# A nanobody against a bacterial DUF3052 protein, round by round

The surface this nanobody covers is part helix and part loop. It belongs to a bacterial DUF3052 domain-containing protein, and it includes an exposed aspartate, a tryptophan, a patch of alanine and isoleucine, and the last few residues of the chain shown.

Target sequence: MSGDAVLKKLYYQKASQHLIVNAPASYLELIGDRGFDQEPAAAKKGSYDFVQVFAVKQKELLALLKKLAPFVKEDAYFWACYPKGGKLNSDIKRETVWAAFDTIALNVVSSAAIDDTWTALRARPYTN

Starting nanobody (VHH): QVQLVESGGGLVQPGGSLRLSCAASGRGVFRSAMNWVRQPPGKGLEWVSGISPLSLATTYADSVEGRFTIIRDNDKKMVYLQMTSLKTEDTAVYYCARTRFLGGPPDYEGQGTQVTVSS

Here is the predicted structure of the unmutated complex.
């Protein structure tokens, strides 16, 4: 699947300020340089409307979500990516991603396959 | 206009148990993480425990882990702290507090409820 097709699936084109954190080198090669940040910029606090986070270990995912939450615009396209089926010796599962997003008051609403290794889960604010 | 009202405190012997309650009201309170904090005599506020909006994550201070359990009932608009194996150092005024995210600084506190652990 092309980098354009993956990013379209994630609604990258619908956002204006993009942050992609902890991505594998193969993913960065696939999508190419598109002007996204790879670390949050202090001047852009609260402005990222597309955020994609990669993690292999649950502790890592929790730390990244806590770190990044203040930088994320309300109701951004917020994706957490983790290895399928315990690949890369991952301890992350769908339910543990759901718990991780709950710690920053977000609820998982959809998923997308990135490749044979990585799945992405999207989270949004709870409705009133 | 969030209101948090703590209750259930009292005098208990070491090794005893007690259940604190927090009645919460106001718009959006159940979209936030909820916490217990305490103030021991002559000391500052100390975070005790937190629970995420859907109860999918709970966290505890090292000093209470294994002895205290935080519970949340969004339908009844209640947060509880079940305390067991109480020690004299657990003596404090206990406050329920809201945070936007689990692990952030608390936004609001009520009057608190006194817990005294004494022989």
């Amino acid at each position: 699947m092309s980098g354009d097709a993956v990013l379209k699936k994630l609604y990258y084109q619908k956002a204006s300020q993009h942050l992609i954190v902890n991505a594998p080198a193969s993913y960065l090669e696939l999508i190419g340089d598109r002007g996204f940040d790879q670390e949050p910029a202090a001047a852009k606090k609260g402005s990222y409307d597309f955020v994609q986070v990669f993690a292999v270990k649950q502790k890592e995912l929790l730390a990244l979500l806590k770190k990044l939450a203040p930088f994320v615009k309300e109701d951004a396209y917020f994706w957490a990516c983790y290895p399928k089926g315990g690949k890369l010796n991952s301890d992350i599962k769908r339910e543990t991603v759901w718990a991780a997003f709950d710690t920053i008051a977000l609820n998982v609403v959809s998923s997308a396959a990135i490749d044979d290794t990585w799945t992405a889960l999207r989270a949004r604010p709870y409705t009133n | 206009q969030v209101q948090l009202v703590e209750s259930g405190g009292g005098l208990v012997q070491p090794g005893g148990s007690l259940r604190l309650s927090c009645a919460a009201s106001g718009r959006g309170v159940f979209r936030s993480a909820m916490n217990w904090v305490r103030q021991p005599p002559g000391k500052g506020l100390e975070w005790v425990s937190g629970i995420s909006p859907l109860s999918l994550a709970t966290t505890y201070a090292d000093s209470v882990e294994g002895r205290f359990t935080i519970i949340r009932d969004n339908d009844k608009k209640m947060v509880y702290l079940q305390m067991t194996s109480l020690k004299t150092e657990d003596t404090a005024v206990y406050y329920c507090a809201r945070t936007r995210f689990l692990g952030g600084p608390p936004d609001y506190e009520g009057q608190g409820t006194q817990v005294t652990v004494s022989s």

Residues are numbered sequentially along each chain, without an antibody numbering scheme. Every structure here, and every gain, loss or tie in binding, is computed rather than measured. Each round mutates the best design so far, called the reference, and compares the variant with it. Mutations carry forward only when the variant becomes the new reference.

Round 1. In simulations of the complex, the L54D variant is predicted to bind far less favorably than the starting design. The binder's Leu54 rests against target Asp102, Asn107 and Tyr126, and its backbone hydrogen-bonds to Asp102. With aspartate there, no reliable binding arrangement emerges. A likely reason is repulsion between two neighboring carboxylates.

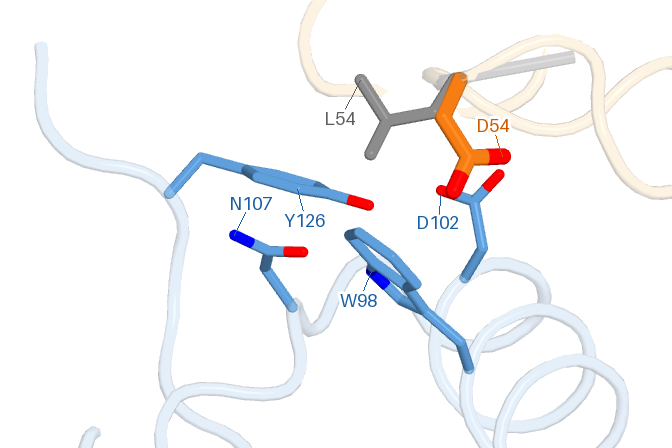
L54D laid onto the reference pose, with the old side chain in gray, the new one in orange, and target Trp98, Asp102, Asn107 and Tyr126 in blue. These views use one predicted model apiece and draw its polar contacts as dashes; the text follows the consensus of the predictions, so the two can differ.

Round 2. The L56R change is predicted to hurt binding. The binder's Leu56 lies across target Trp98, Ala99 and Asp102, adding another backbone hydrogen bond to the aspartate. The arginine variant cannot be placed with confidence, so its contacts offer no explanation for the loss in this background.

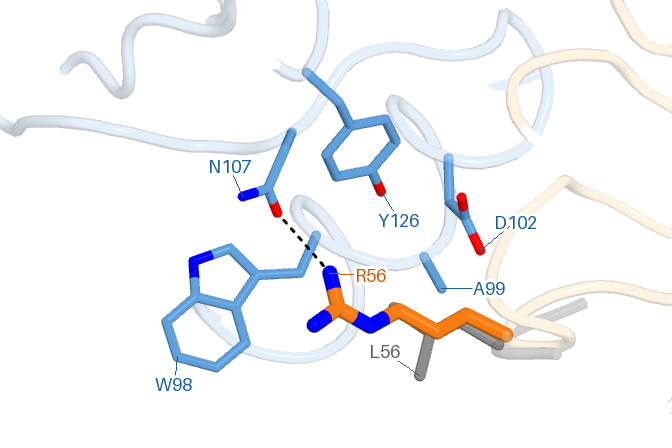
L56R beside target Trp98, Ala99 and Asp102.

Round 3. Our model suggests that A57P severely hinders recognition of the target. The binder's Ala57 only grazes target Ala99, Asp102 and Thr103, yet the proline variant has no convincing fit. Proline restricts the backbone and removes its amide hydrogen, so it may distort the adjoining loop that holds Asp102.

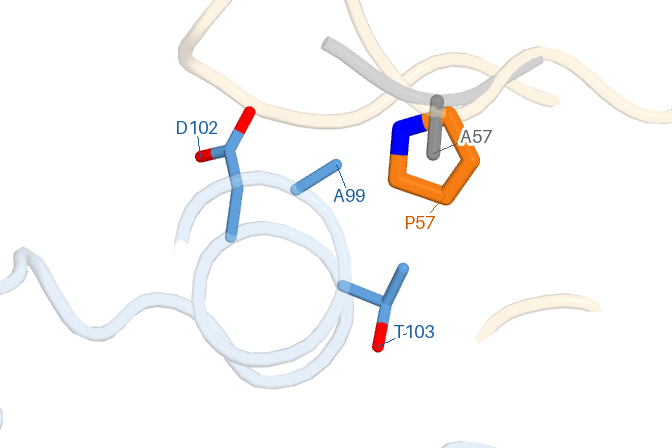
A57P laid onto the reference pose near target Ala99, Asp102 and Thr103.

Round 4. The computed effect of L54K/G103R on binding is about neutral. The binder's Lys54 keeps the backbone bond and the contacts with target Asp102 and Tyr126, but loses Asn107. Binder Gly103 brushes target Lys66, whereas Arg103 finds no lasting partner, and binder Phe101 loses contact with target Ala105. The two mutations could each be harmless or could offset one another. The starting design remains the reference.

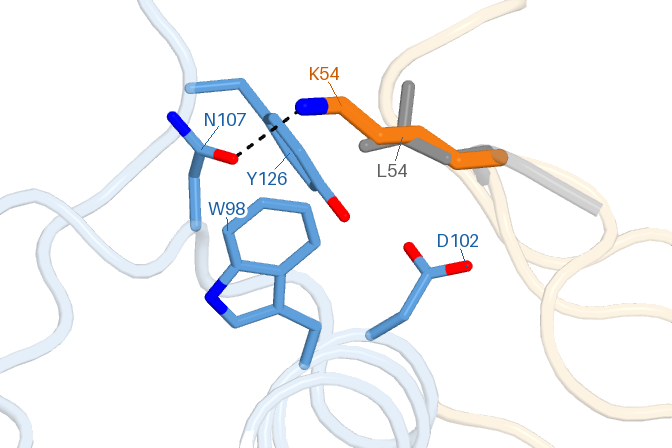
L54K with target Trp98, Asp102, Asn107 and Tyr126.

Round 5. In simulations, the R31T/L54G variant is predicted to bind more favorably than the reference, and takes its place. The binder's Arg31 touches target Tyr126 and Asn128 and hydrogen-bonds to Asn128 and the Thr127 backbone, while Thr31 keeps only the Tyr126 contact. Binder Gly54 gives up leucine's packing but retains the backbone bond to target Asp102. These lost contacts do not explain the gain. Glycine may let the loop turn more comfortably, but neither mutation can be credited alone.

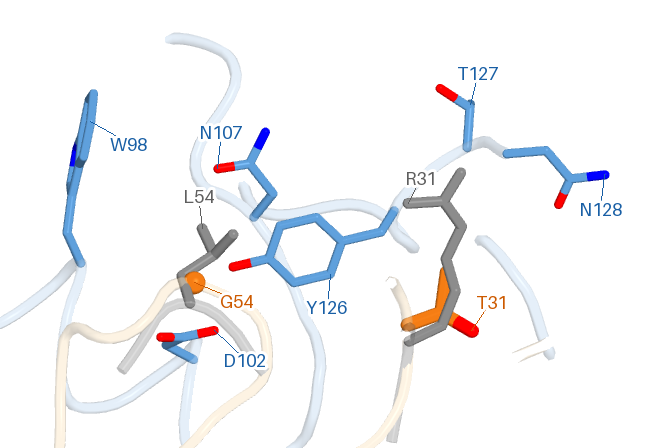
R31T/L54G with target Asp102, Asn107, Tyr126, Thr127 and Asn128.

Round 6. The L56W change is expected to hurt binding. The binder's Trp56 preserves leucine's contacts with target Trp98, Ala99 and Asp102, including the backbone bond, and also reaches Glu95. The contacts alone do not account for the setback, though the rigid ring may fit awkwardly against the helix.

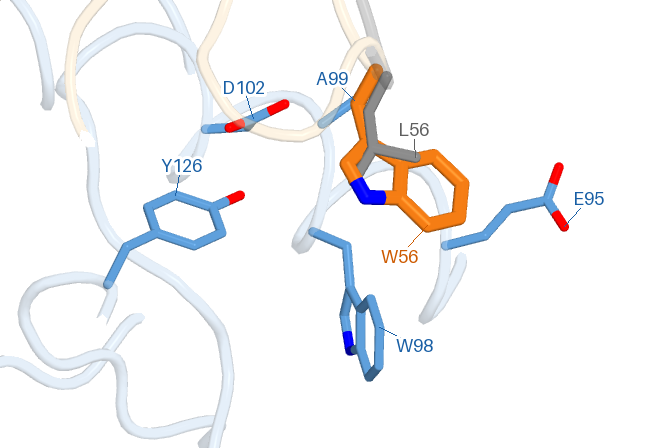
L56W against target Glu95, Trp98, Ala99 and Asp102.

Round 7. Our model suggests that S55T strongly hinders recognition. The binder's Ser55 hydrogen-bonds to target Asp102 through its backbone, and with threonine the placement of the nanobody becomes uncertain. Threonine adds only a methyl group, but branching so near the backbone may be hard to accommodate in a tight turn.

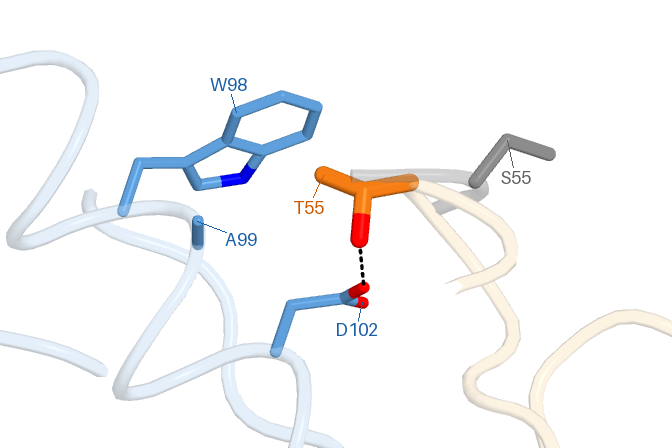
S55T near target Trp98, Ala99 and Asp102.

Round 8. The predicted effect of S52Q/L102S on binding is highly detrimental. The binder's Ser52 touches and hydrogen-bonds to target Asp102, while binder Leu102 sits against target Thr103, their backbones joined by a hydrogen bond. The variant has no dependable pose. Glutamine may crowd the first site or serine may leave the second underpacked, and this round cannot separate the two.

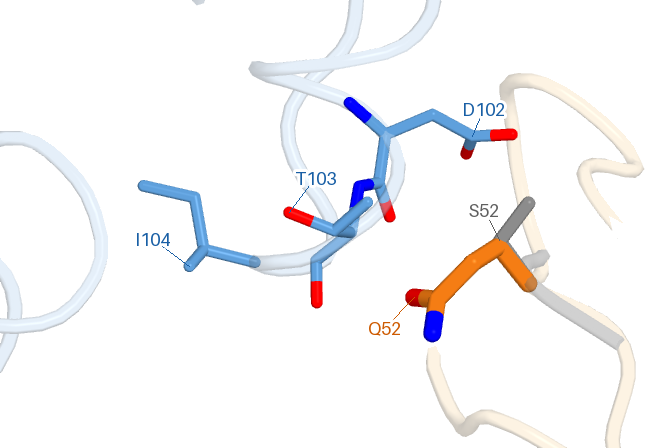
S52Q laid onto the reference pose beside target Asp102, Thr103 and Ile104.

Round 9. In the simulated complex, the L102R variant is expected to bind far less favorably than the reference. Where the binder's Leu102 pairs with target Thr103, arginine yields no well-defined interface. It could in principle form the same backbone bond, which suggests that the side chain matters too, with a long, charged one suiting the site poorly.

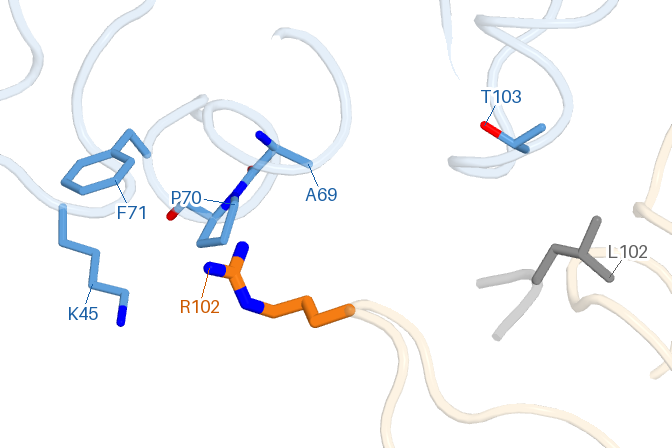
L102R laid onto the reference pose among target Lys45, Ala69, Pro70, Phe71 and Thr103.

Round 10. The S55G/F101L change is predicted to hurt binding badly. In the reference, binder Ser55 bonds to target Asp102, and binder Phe101 covers target Ala69, Ile104 and Ala105. The double mutant does not settle into a credible complex. Glycine might loosen the turn and leucine might cover the nonpolar patch less well, but their shares of the loss are unknown.

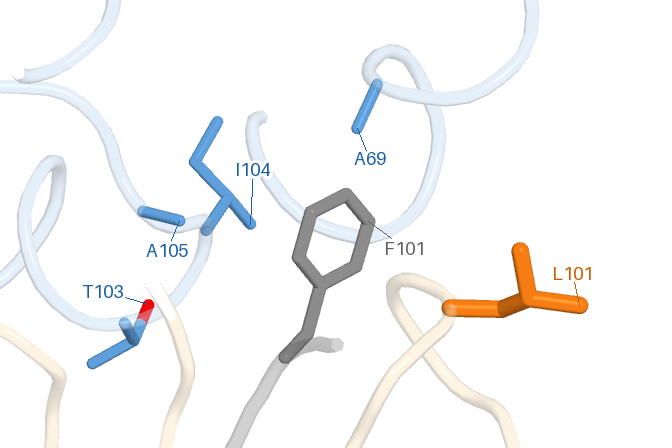
F101L laid onto the reference pose at target Ala69, Thr103, Ile104 and Ala105.

Round 11. Our model suggests that S52P leaves recognition essentially unchanged. The binder's Pro52 still touches target Asp102, although serine's hydrogen bond disappears and neighboring binder Pro53 loses its own Asp102 contact. That bond therefore seems dispensable when a compact residue fills the space. The reference keeps Ser52.

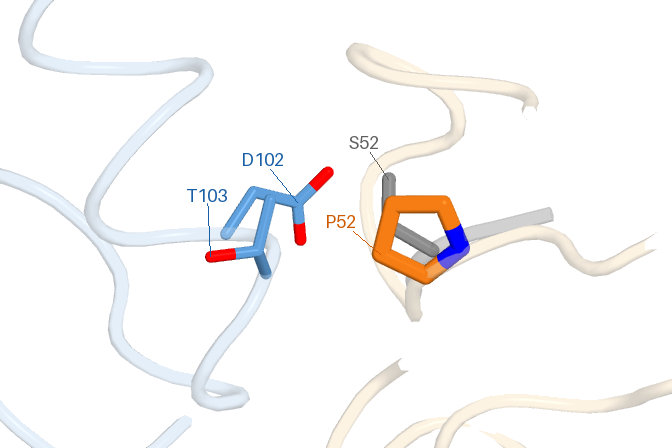
S52P next to target Asp102 and Thr103.

Round 12. The computed effect of L56R on binding, now alongside Thr31 and Gly54, is favorable, and this variant becomes the reference. Like leucine, the binder's Arg56 contacts target Trp98, Ala99 and Asp102 and makes the backbone bond. Its charge may complement this acidic stretch, although no salt bridge is seen. The same mutation loses in round 2, so its value depends on the background. Perhaps the smaller residue at binder position 54 lets the loop accommodate it.

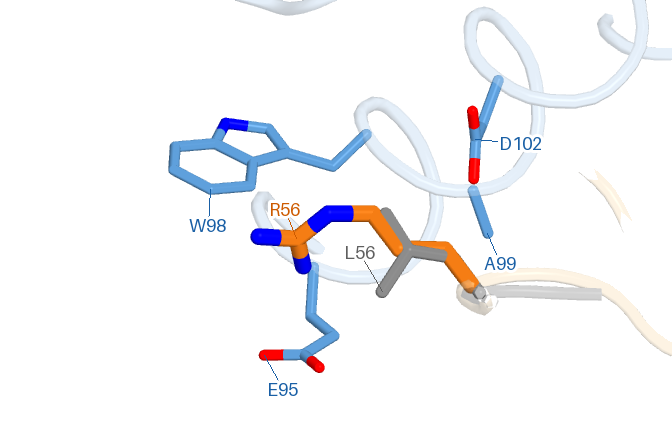
L56R with target Glu95, Trp98, Ala99 and Asp102.

Round 13. In simulations, the R56T variant is predicted to bind much less favorably than the reference. The binder's Arg56 stretches over target Trp98, Ala99 and Asp102, whereas the threonine variant has no clear docking position. A short, branched side chain probably cannot supply the packing that arginine or leucine offers.

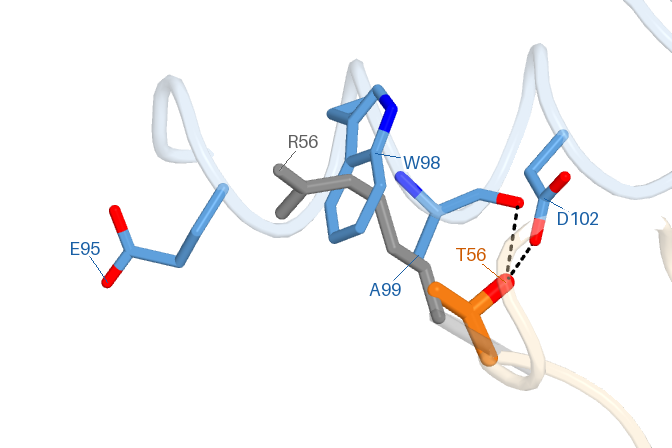
R56T facing target Glu95, Trp98, Ala99 and Asp102.

Round 14. The R100K change is predicted to be roughly neutral for binding. The binder's Arg100 makes only glancing contact with target Glu74 and Ala105, and Lys100 just skims Ala105. Swapping one positive residue for another at the edge of the interface apparently matters little, and Arg100 stays.

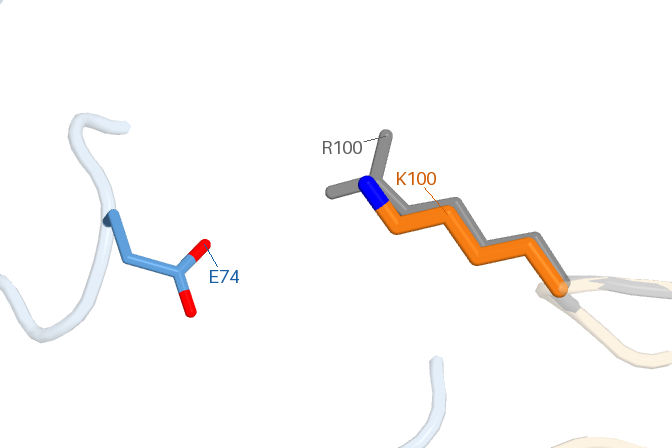
R100K near target Glu74.

Round 15. Our model suggests that F101R greatly hinders recognition. The ring of binder Phe101 sits on target Ala69, Ile104 and Ala105, and replacing it leaves no trustworthy pose. Those nonpolar side chains presumably cannot compensate arginine for the water it would shed on burial.

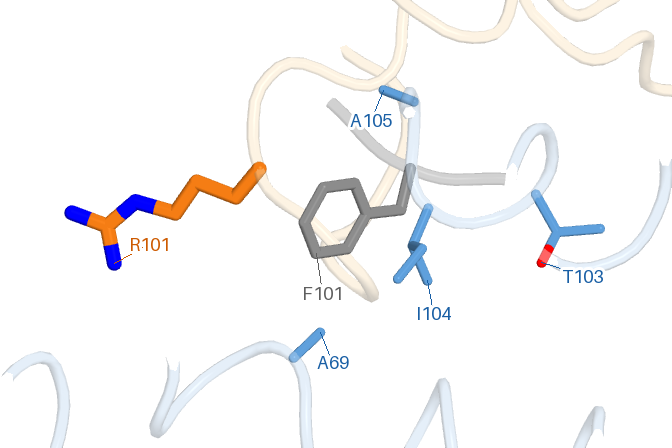
F101R laid onto the reference pose over target Ala69, Thr103, Ile104 and Ala105.

Round 16. The modelled effect of G103F on binding is favorable, making this the new reference. The binder's Gly103 has no persistent target contact at this stage, while Phe103 leans on target Lys66 and Ile104. The ring plausibly extends the nonpolar contact made by binder Phe101, using the isoleucine and the hydrocarbon part of the lysine. Arginine, by comparison, finds no such foothold in round 4.

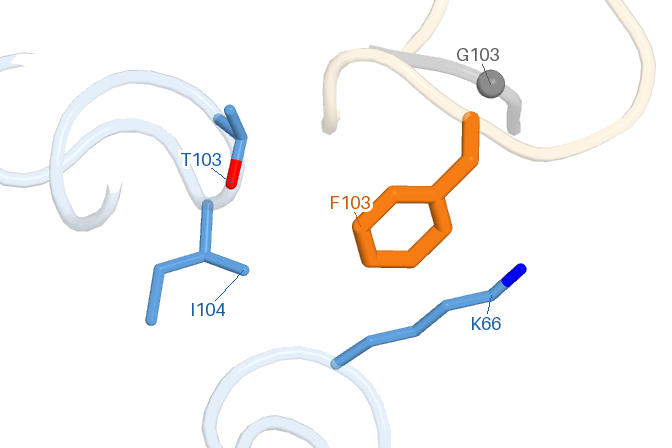
G103F with target Lys66, Thr103 and Ile104.

Round 17. In the simulated complex, the S52Y variant is predicted to bind far less favorably than the reference. The binder's Ser52 fits closely against target Asp102, and with tyrosine the binding mode is unresolved. Crowding is the likely cause, consistent with the tolerance of proline and the poor showing of the double mutant containing glutamine.

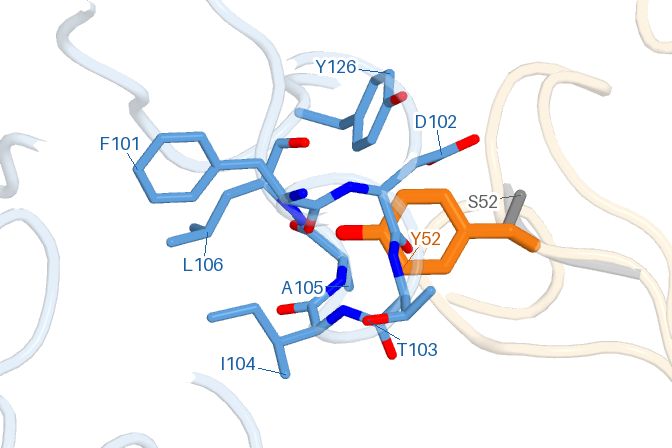
S52Y laid onto the reference pose among target Asp102, Thr103, Ile104, Ala105 and Tyr126.

Round 18. The P53K change is expected to hurt binding severely. The binder's Pro53 nestles among target Asp102, Ala105 and Tyr126, and the lysine variant cannot be positioned reliably. Proline probably both fills this space and shapes the loop, roles that a flexible lysine would serve poorly despite the nearby negative charge.

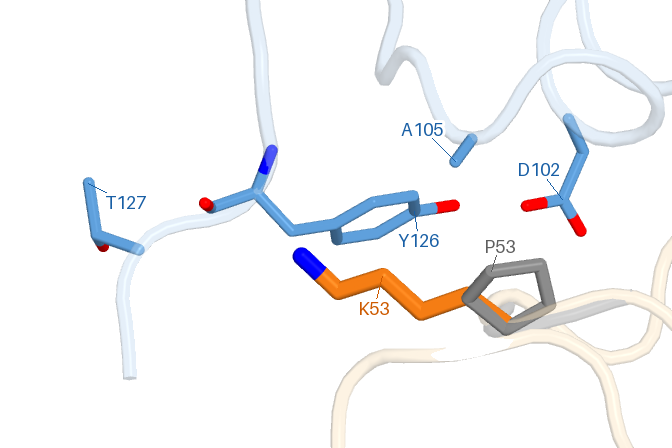
P53K laid onto the reference pose by target Asp102, Ala105, Tyr126 and Thr127.

The best design in the series is the round 16 variant, R31T/L54G/L56R/G103F. It is predicted to bind far better than the starting nanobody, and its interface is modelled with confidence.

Final sequence: QVQLVESGGGLVQPGGSLRLSCAASGRGVFTSAMNWVRQPPGKGLEWVSGISPGSRATTYADSVEGRFTIIRDNDKKMVYLQMTSLKTEDTAVYYCARTRFLFGPPDYEGQGTQVTVSS

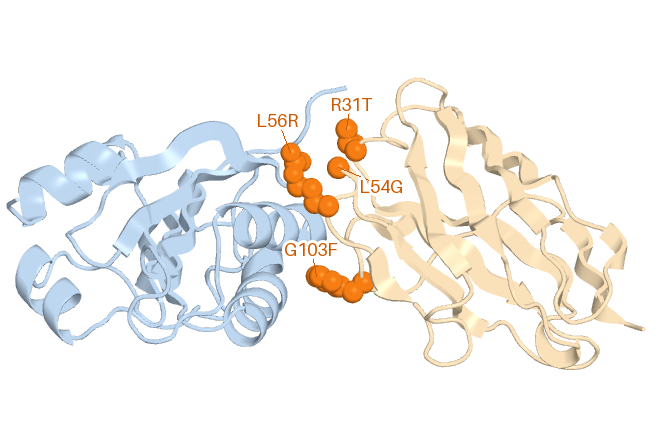
The whole final complex, with the target in pale blue, the binder in pale orange and the side chains that differ from the start as orange spheres.

What does this target want from a binder? The predictions favor a loop wrapped around target Asp102, held by backbone hydrogen bonds from binder positions 54, 55 and 56. They favor a compact serine or proline at 52, proline at 53 and serine at 55. Glycine at 54 and threonine at 31 do well as a pair, with the threonine touching target Tyr126. With that pair present, arginine is the best residue tried at 56, where it lies along target Trp98 and Ala99.

On the binder's other contact loop, the predictions favor nonpolar side chains: Phe101 on target Ala69, Ile104 and Ala105, Leu102 against target Thr103, and Phe103 on target Lys66 and Ile104. Binder position 100 is peripheral and accepts either arginine or lysine.

The same predictions argue against aspartate at binder position 54, bulk at 52, lysine at 53, threonine at 55 or 56, tryptophan at 56, proline at 57, and arginine at 101 or 102. Around the target's aspartate, the shape of the binder loop appears to matter more than added contacts, while the neighboring nonpolar patch appears to reward broader coverage.